Fitting a helical minibinder to an MPN domain

The chemical problem at this site was to cover grease and accommodate charge at the same time. Our target, an MPN domain-containing protein from Campylobacterota, presented a helical surface of leucine, valine and methionine, bordered by acidic, basic and polar groups. A binder had to bury those oily side chains without cutting their polar neighbours off from water or a partner.

The target sequence: MKSQYTLKELLLMVQEEVQRSHLDRITSASDVYCVLYDYADKDQEHFLLLTLDGASKIIEKRVIHIGTLNQSLVHPREIFRPAITDGAAGIVIAHNHPSRTIEPSRADIQITQRLKEVAKLVGIELLDHVILTEQGFYSFSEEGDL

The starting design, a 63-residue minibinder with two helices: SEERRELERELKALRALLEIAQRVQESVNKQEDSEEVRAHKERVKFLIEILEEQIEEVIEELQ

Structure prediction before any mutation:
């Protein structure tokens, strides 16, 4: 293999050009990965929230929790309070895996299902959950797990 | 194998980046011509070429 650049280097280059062009709409899991890539190499799990308006433009990016994830630590109120405050039409959640394992854990699946149920009741759509690693991403929506 | 799965994930990531870079190119191509816009176009063109080359290399390795 005759690679000139690592995936990290290429992603950072793309991220810079996206910022220069002011592309701020989320239309795919790839967009989420690009926007949140700075968190992929963190040494602890960071649970992240993107709030989106009705045109799928990012309203705000937030770190909700740092550390090992479980259902009691990622409580729906910590997601939907800021989402309601922002006037969000939809949300995306994401977190990194310091272990570099790309597949979701049982806890990740349980958290996602719980937040999806609350999103339906609140009327703010959960569009995806994206797991971030330096080597790639996993999208619950793309894999049919949402 | 673990190595093959890692290559497949890398390929998916590279293709995702190429798609994004192509959308940036489309956006920049609509902007009024200027020295700054021309420099932006050149950086994005270079980036797309590199992404295409590295995608081909990963595909070759998977074969």
């Amino acid at each position: 293999m005759k690679s000139q650049y690592t995936l990290k280097e290429l992603l950072l280059m793309v991220q810079e050009e996206v910022q220069r062009s002011h592309l701020d709409r989320i239309t795919s899991a790839s967009d989420v990965y690009c926007v949140l890539y700075d968190y992929a190499d963190k040494d602890q799990e960071h649970f992240l929230l993107l709030t989106l308006d009705g045109a799928s433009k990012i309203i705000e990016k937030r770190v909700i929790h740092i550390g090992t994830l479980n259902q009691s630590l990622v409580h729906p109120r910590e997601i939907f309070r800021p989402a309601i405050t922002d006037g969000a039409a939809g949300i995306v959640i994401a977190h990194n895996h310091p272990s570099r394992t790309i597949e979701p854990s049982r806890a990740d699946i349980q958290i996602t299902q719980r937040l999806k149920e609350v999103a339906k009741l609140v009327g703010i759509e959960l569009l995806d959950h994206v797991i971030l690693t330096e080597q790639g991403f996993y999208s619950f929506s793309e894999e049919g797990d949402l | 194998s673990e190595e093959r799965r890692e290559l497949e994930r890398e390929l998916k990531a590279l293709r995702a980046l190429l798609e994004i870079a192509q959308r940036v190119q489309e956006s920049v191509n609509k902007q009024e011509d200027s020295e700054e816009v021309r420099a932006h176009k050149e950086r994005v063109k270079f980036l797309i070429e590199i992404l295409e080359e590295q995608i081909e290399e990963v595909i070759e390795e998977l074969q």

Every structure and every effect on binding here came from computer prediction, and none should be taken as an experimental result. A script chose swaps in the binder, and each round was built on the running best and compared with it.

1. We began with Glu35Gly, and the design ranked about level with the start. This position in the binder's second helix made no lasting contact with the target as either residue. Glycine often destabilizes a helix, but no such cost was apparent, and the starting design stayed in place.

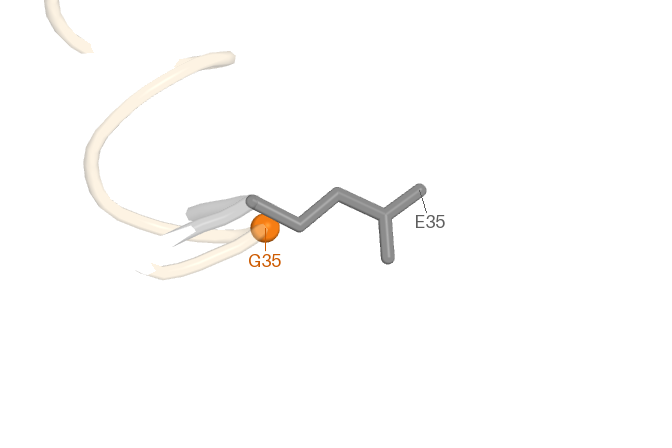
Glu35Gly, with no target residue near enough to draw; in the close-ups, the old side chain is gray, the new one orange and target residues blue. Only one of the repeated predictions is pictured each time, with dashes for its possible hydrogen bonds; only those that persist from model to model count as bonds in the text.

2. With Ala13Val, predicted affinity rose sharply. Alanine, in the binder's first helix, had touched only the target's Leu7. Valine kept that contact and also reached the target's Tyr33. Its two extra methyl groups probably filled spare room between the leucine and the aromatic ring, burying more nonpolar surface. This design became the running best.

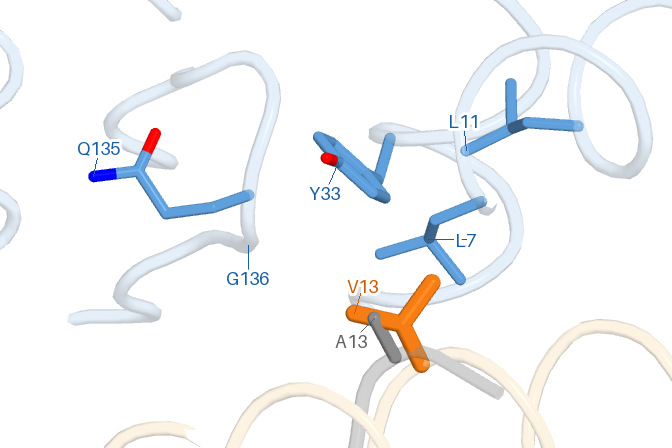
Ala13Val among target Leu7, Leu11, Tyr33, Gln135 and Gly136.

3. Ile20Met/His40Phe ranked far lower and was dropped. Isoleucine, in the first helix, had nestled against target Val14, Ser30 and Cys34; methionine kept Cys34 but exchanged the other two for Val18. In the second helix, phenylalanine still lay against target Arg20 and Ser21, but could not supply histidine's hydrogen bond to target Glu17. Either a poorer fit or the lost polar partner could have been responsible.

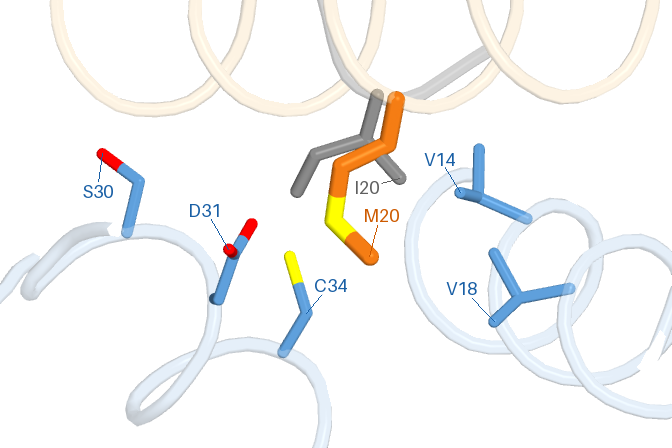
Ile20Met with target Val14, Val18, Ser30, Asp31 and Cys34.

4. Arg43Pro left predicted affinity essentially unchanged and was not kept. This second-helix arginine had formed a salt bridge with target Glu17 while sitting close to the like charge of target Arg20. Proline only grazed those residues. Perhaps losing the attraction and the repulsion together evened out, although proline remained a risky residue to put in a helix.

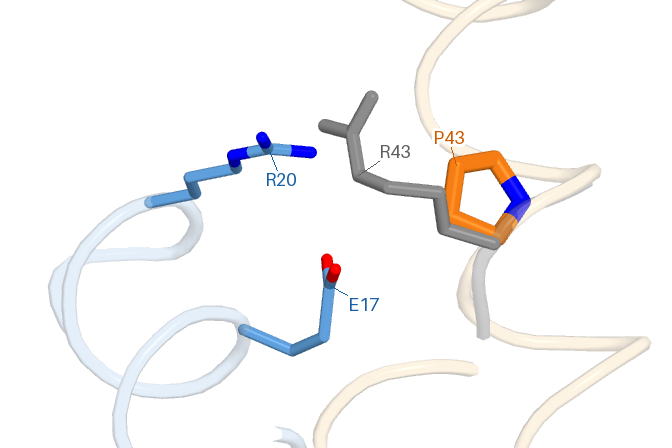
Arg43Pro beside target Glu17 and Arg20.

5. Next came Glu61Ala, which ranked neither higher nor lower to any real degree. Near the end of the binder's second helix, neither residue held a steady contact with the target, so the charge apparently contributed little. Glutamate stayed.

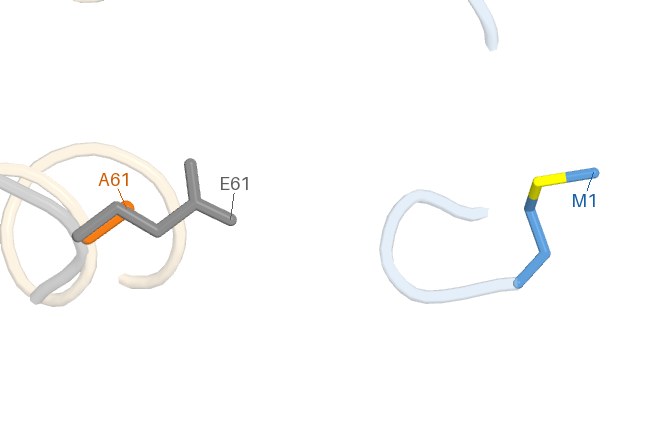
Glu61Ala and target Met1.

6. Glu61Val, at the same position, was predicted to bind about as well as the running best. Valine also found no lasting partner, and a nonpolar side chain has little to offer without a surface to cover. The swap was set aside.

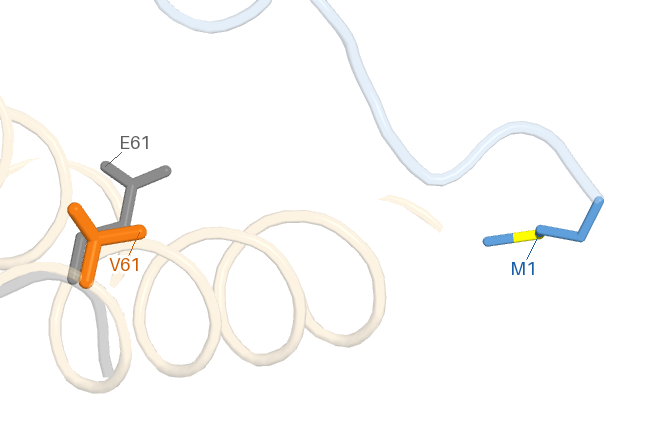
Glu61Val and target Met1.

7. For Val44Ile, predicted affinity held steady. Both branched side chains rested against target Glu17 from the binder's second helix. The extra carbon reached no new partner, and elsewhere binder Glu57 lost a hydrogen bond to target Ser3 without evident cost. Valine was retained.

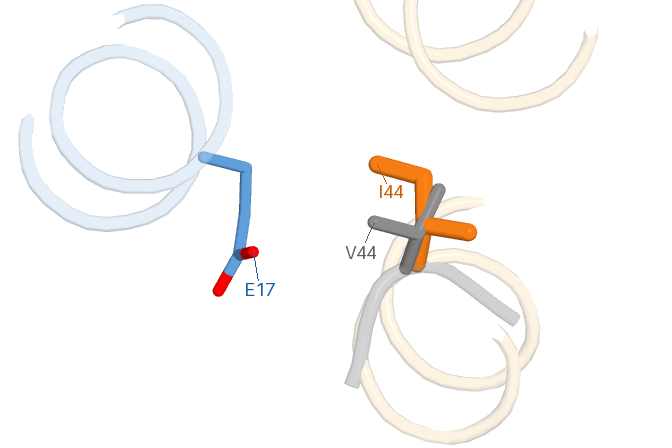
Val44Ile against target Glu17.

8. The pair Val24Ile/Glu61Arg ranked much the same and was not adopted. Isoleucine, in the first helix, met the same target residues as valine: Glu17, Val18 and Leu23. Arginine at binder position 61 stayed unengaged despite the reversed charge. A new contact between binder Ala16 and target Ser30 brought no visible benefit.

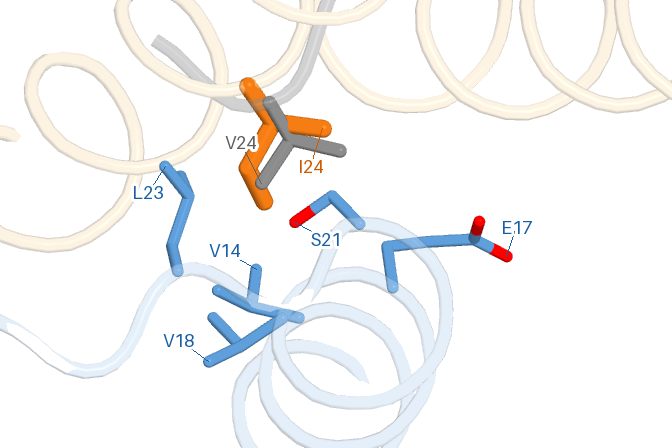
Val24Ile with target Val14, Glu17, Val18, Ser21 and Leu23.

9. Arg9Glu made no appreciable difference to predicted affinity. Like arginine, glutamate leaned from the first helix onto target Ile102, and it added contact with target Gly136 and a hydrogen bond to the backbone of target Phe137. Nearby, binder Lys12 gained a bond to that backbone but lost its salt bridge to target Glu142. The gains and losses may have cancelled, and arginine stayed.

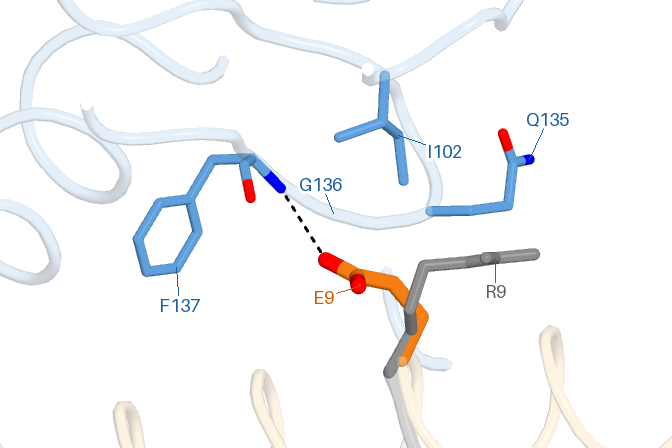
Arg9Glu near target Ile102, Gln135, Gly136 and Phe137.

10. After Leu51Met, the ranking hardly moved. Leucine, in the second helix, had covered target Leu10, and the more flexible methionine extended to target Val14 as well. Binder Leu17, Ile20 and Leu47 already surrounded that valine, which may explain why more contact added little. Leucine remained.

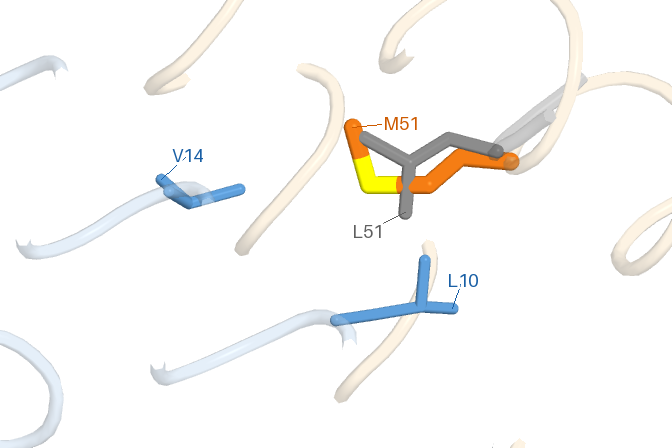
Leu51Met with target Leu10 and Val14.

11. Arg9Ile/Ser27Arg was predicted to improve binding. Isoleucine kept the contact with target Ile102 and added Gln135. Farther along the first helix, serine had only brushed target Ser21 and Leu23, whereas arginine lay against both and hydrogen-bonded to the backbone of Ser21 and His22. Binder Arg5 also gained a salt bridge to target Glu103, and binder Glu10 met target Leu7. A nonpolar neighbour for Ile102 and a long donor for exposed backbone both made chemical sense, but the credit could not be divided. Both swaps entered the running best.

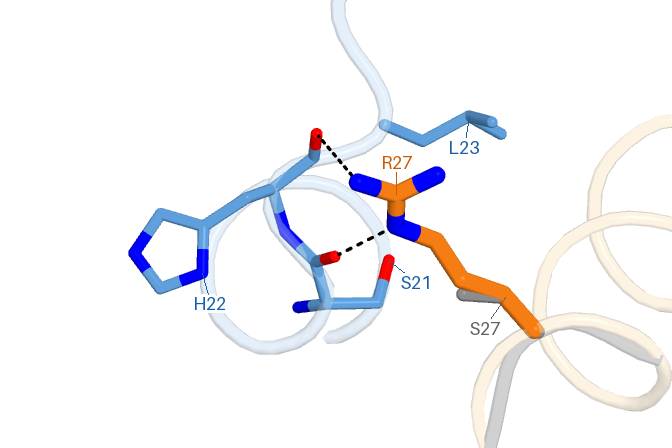
Ser27Arg alongside target Ser21, His22 and Leu23.

12. Arg27Gln/Leu51Ala ranked on a par with that new running best. Glutamine preserved the hydrogen bond to the backbone of target Ser21 but gave up arginine's other contacts. Alanine scarcely reached target Leu10, which binder Ile50 now touched. A positive charge at binder position 27 therefore seemed unnecessary, at least in this pairing. Neither swap was kept.

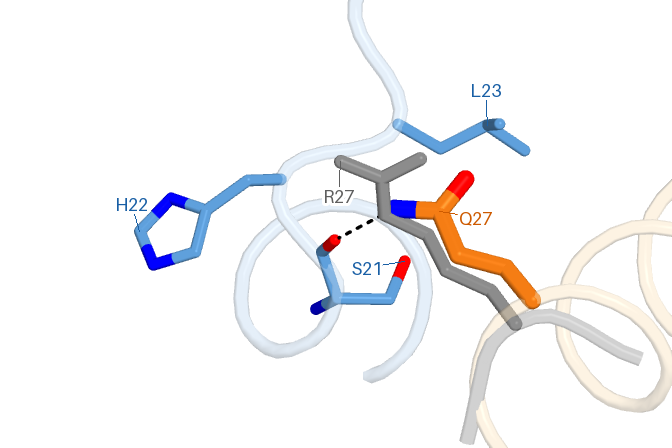
Arg27Gln alongside target Ser21, His22 and Leu23.

13. Predicted affinity stayed flat with Gln31Met. Glutamine, in the loop between the binder's helices, had no steady partner, while methionine reached target Ser21. A small polar residue at the rim probably offered too little oily surface to reward it, and glutamine stayed.

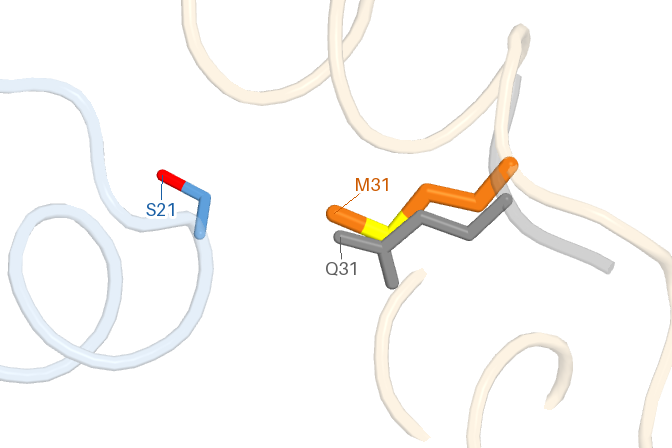
Gln31Met near target Ser21.

14. With Val44Phe, predicted affinity fell. The ring lay against target Glu17, just as valine had. Elsewhere a few contacts shifted, with binder Ile9 losing target Gln135 and binder Val24 regaining target Leu23. The contacts gave no clear explanation, but since isoleucine had been tolerated, the ring may have been too bulky beside that carboxylate. The swap was discarded.

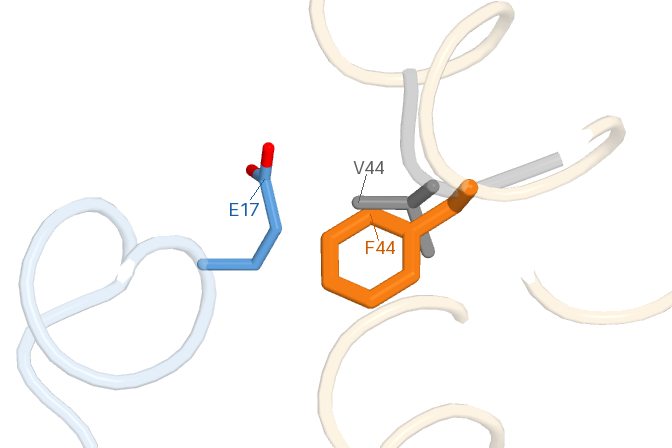
Val44Phe against target Glu17.

15. Gln54Glu produced no clear change in rank. Late in the second helix, glutamine had touched target Ser3 and hydrogen-bonded to the backbone of target Tyr5. Glutamate bonded to Ser3 instead, while binder Glu57 lost a hydrogen bond to that serine. This looked like an even exchange of polar partners, and glutamine was retained.

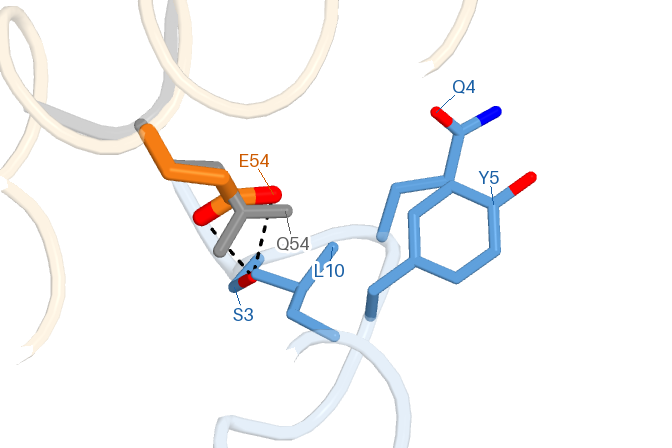
Gln54Glu with target Ser3, Gln4, Tyr5 and Leu10.

16. Ile20Glu/Leu51Phe was predicted to impair binding severely. Glutamate lost isoleucine's contact with target Val14 and, although it hydrogen-bonded to target Ser30 and the backbone of Asp31, brought its negative charge close to that aspartate. Phenylalanine touched target Leu10 and Val14, as methionine had. Repulsion and the cost of burying a charge made position 20 the likelier culprit, though crowding by the ring could not be excluded. Both swaps were dropped.

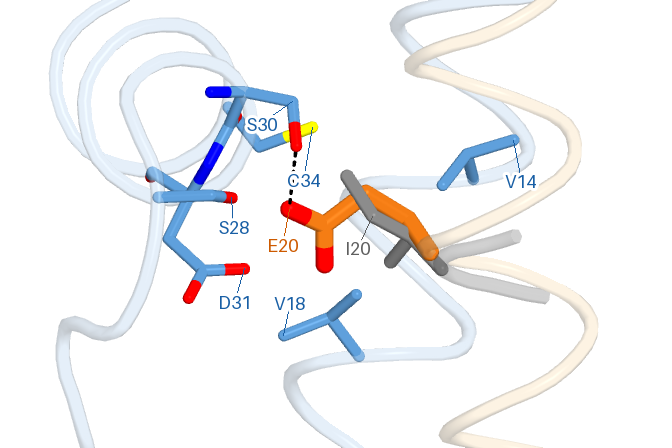
Ile20Glu among target Val14, Val18, Ser28, Ser30, Asp31 and Cys34.

17. Leu51Ala, now on its own, ranked alongside the running best and did not replace it. Again alanine all but lost target Leu10, and again binder Ile50 made contact with it, possibly compensating. Because this swap was neutral alone, round 12 was unlikely to have hidden a large effect of Arg27Gln.

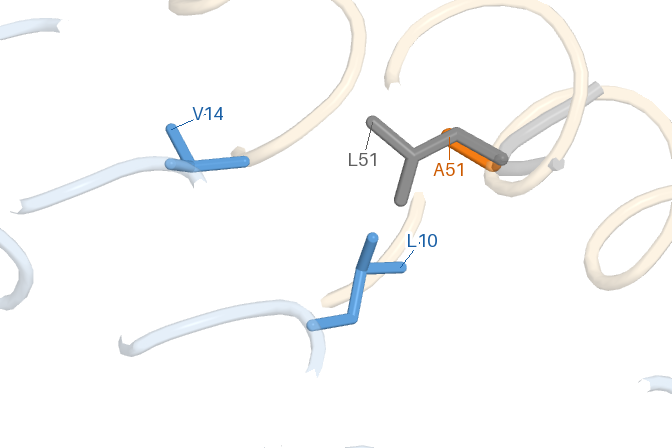
Leu51Ala with target Leu10 and Val14.

18. Arg5Ile/Glu57Gln neither increased nor decreased predicted affinity noticeably. Isoleucine, early in the first helix, lost arginine's salt bridge to target Glu103. Glutamine, late in the second, gave up glutamate's hydrogen bonds to target Ser3 and only skimmed the target's first residues. These peripheral polar contacts seemed dispensable, probably because water could replace them. The running best stood.

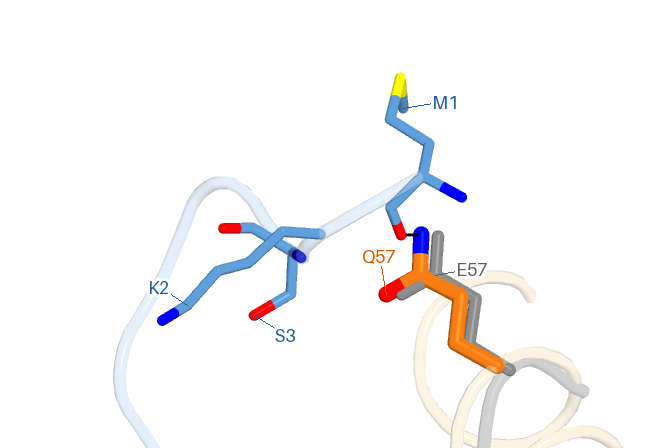
Glu57Gln near target Met1, Lys2 and Ser3.

The overall best was the design from round 11, carrying Arg9Ile/Ala13Val/Ser27Arg. It ranked far higher than the start, and its interface was predicted with confidence.

Its sequence: SEERRELEIELKVLRALLEIAQRVQERVNKQEDSEEVRAHKERVKFLIEILEEQIEEVIEELQ

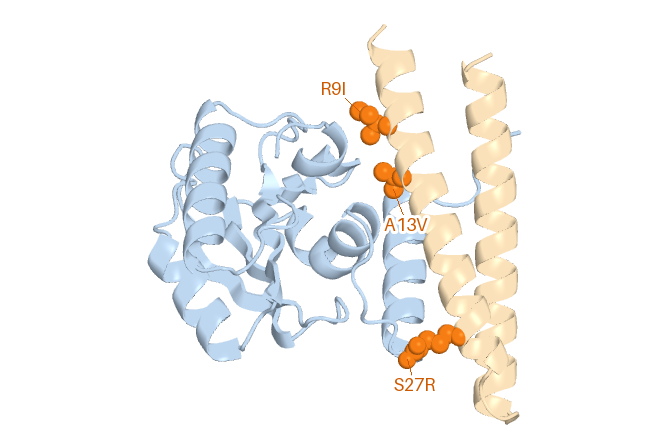
The whole final complex, with the target pale blue, the binder pale orange and the side chains that differ from the start as orange spheres.

So what did this target want from a binder? The predictions favored a closely fitted nonpolar core. The clearest gain came from valine at binder position 13, against target Leu7 and Tyr33. Binder Leu14, Leu17 and Leu47 covered the target's helical stripe of Leu7, Leu10, Leu11, Met13 and Val14, though they were never varied. Isoleucine looked the safest choice at binder position 20, since both replacements ranked far lower, each in company with a second swap. Valine or isoleucine served at positions 24 and 44, while position 51 accepted leucine, methionine or alanine.

Around that core, the predictions favored isoleucine at binder position 9, beside target Ile102, together with a long hydrogen-bond donor at 27, arginine or glutamine, for the backbone of target Ser21. Keeping binder His40 as a partner for target Glu17 seemed prudent. They argued against an aromatic ring at binder position 44 and, less conclusively, against an acid at 20 near target Asp31 or phenylalanine at 40. Changes to outlying charges and hydrogen bonds generally left predicted affinity where it was.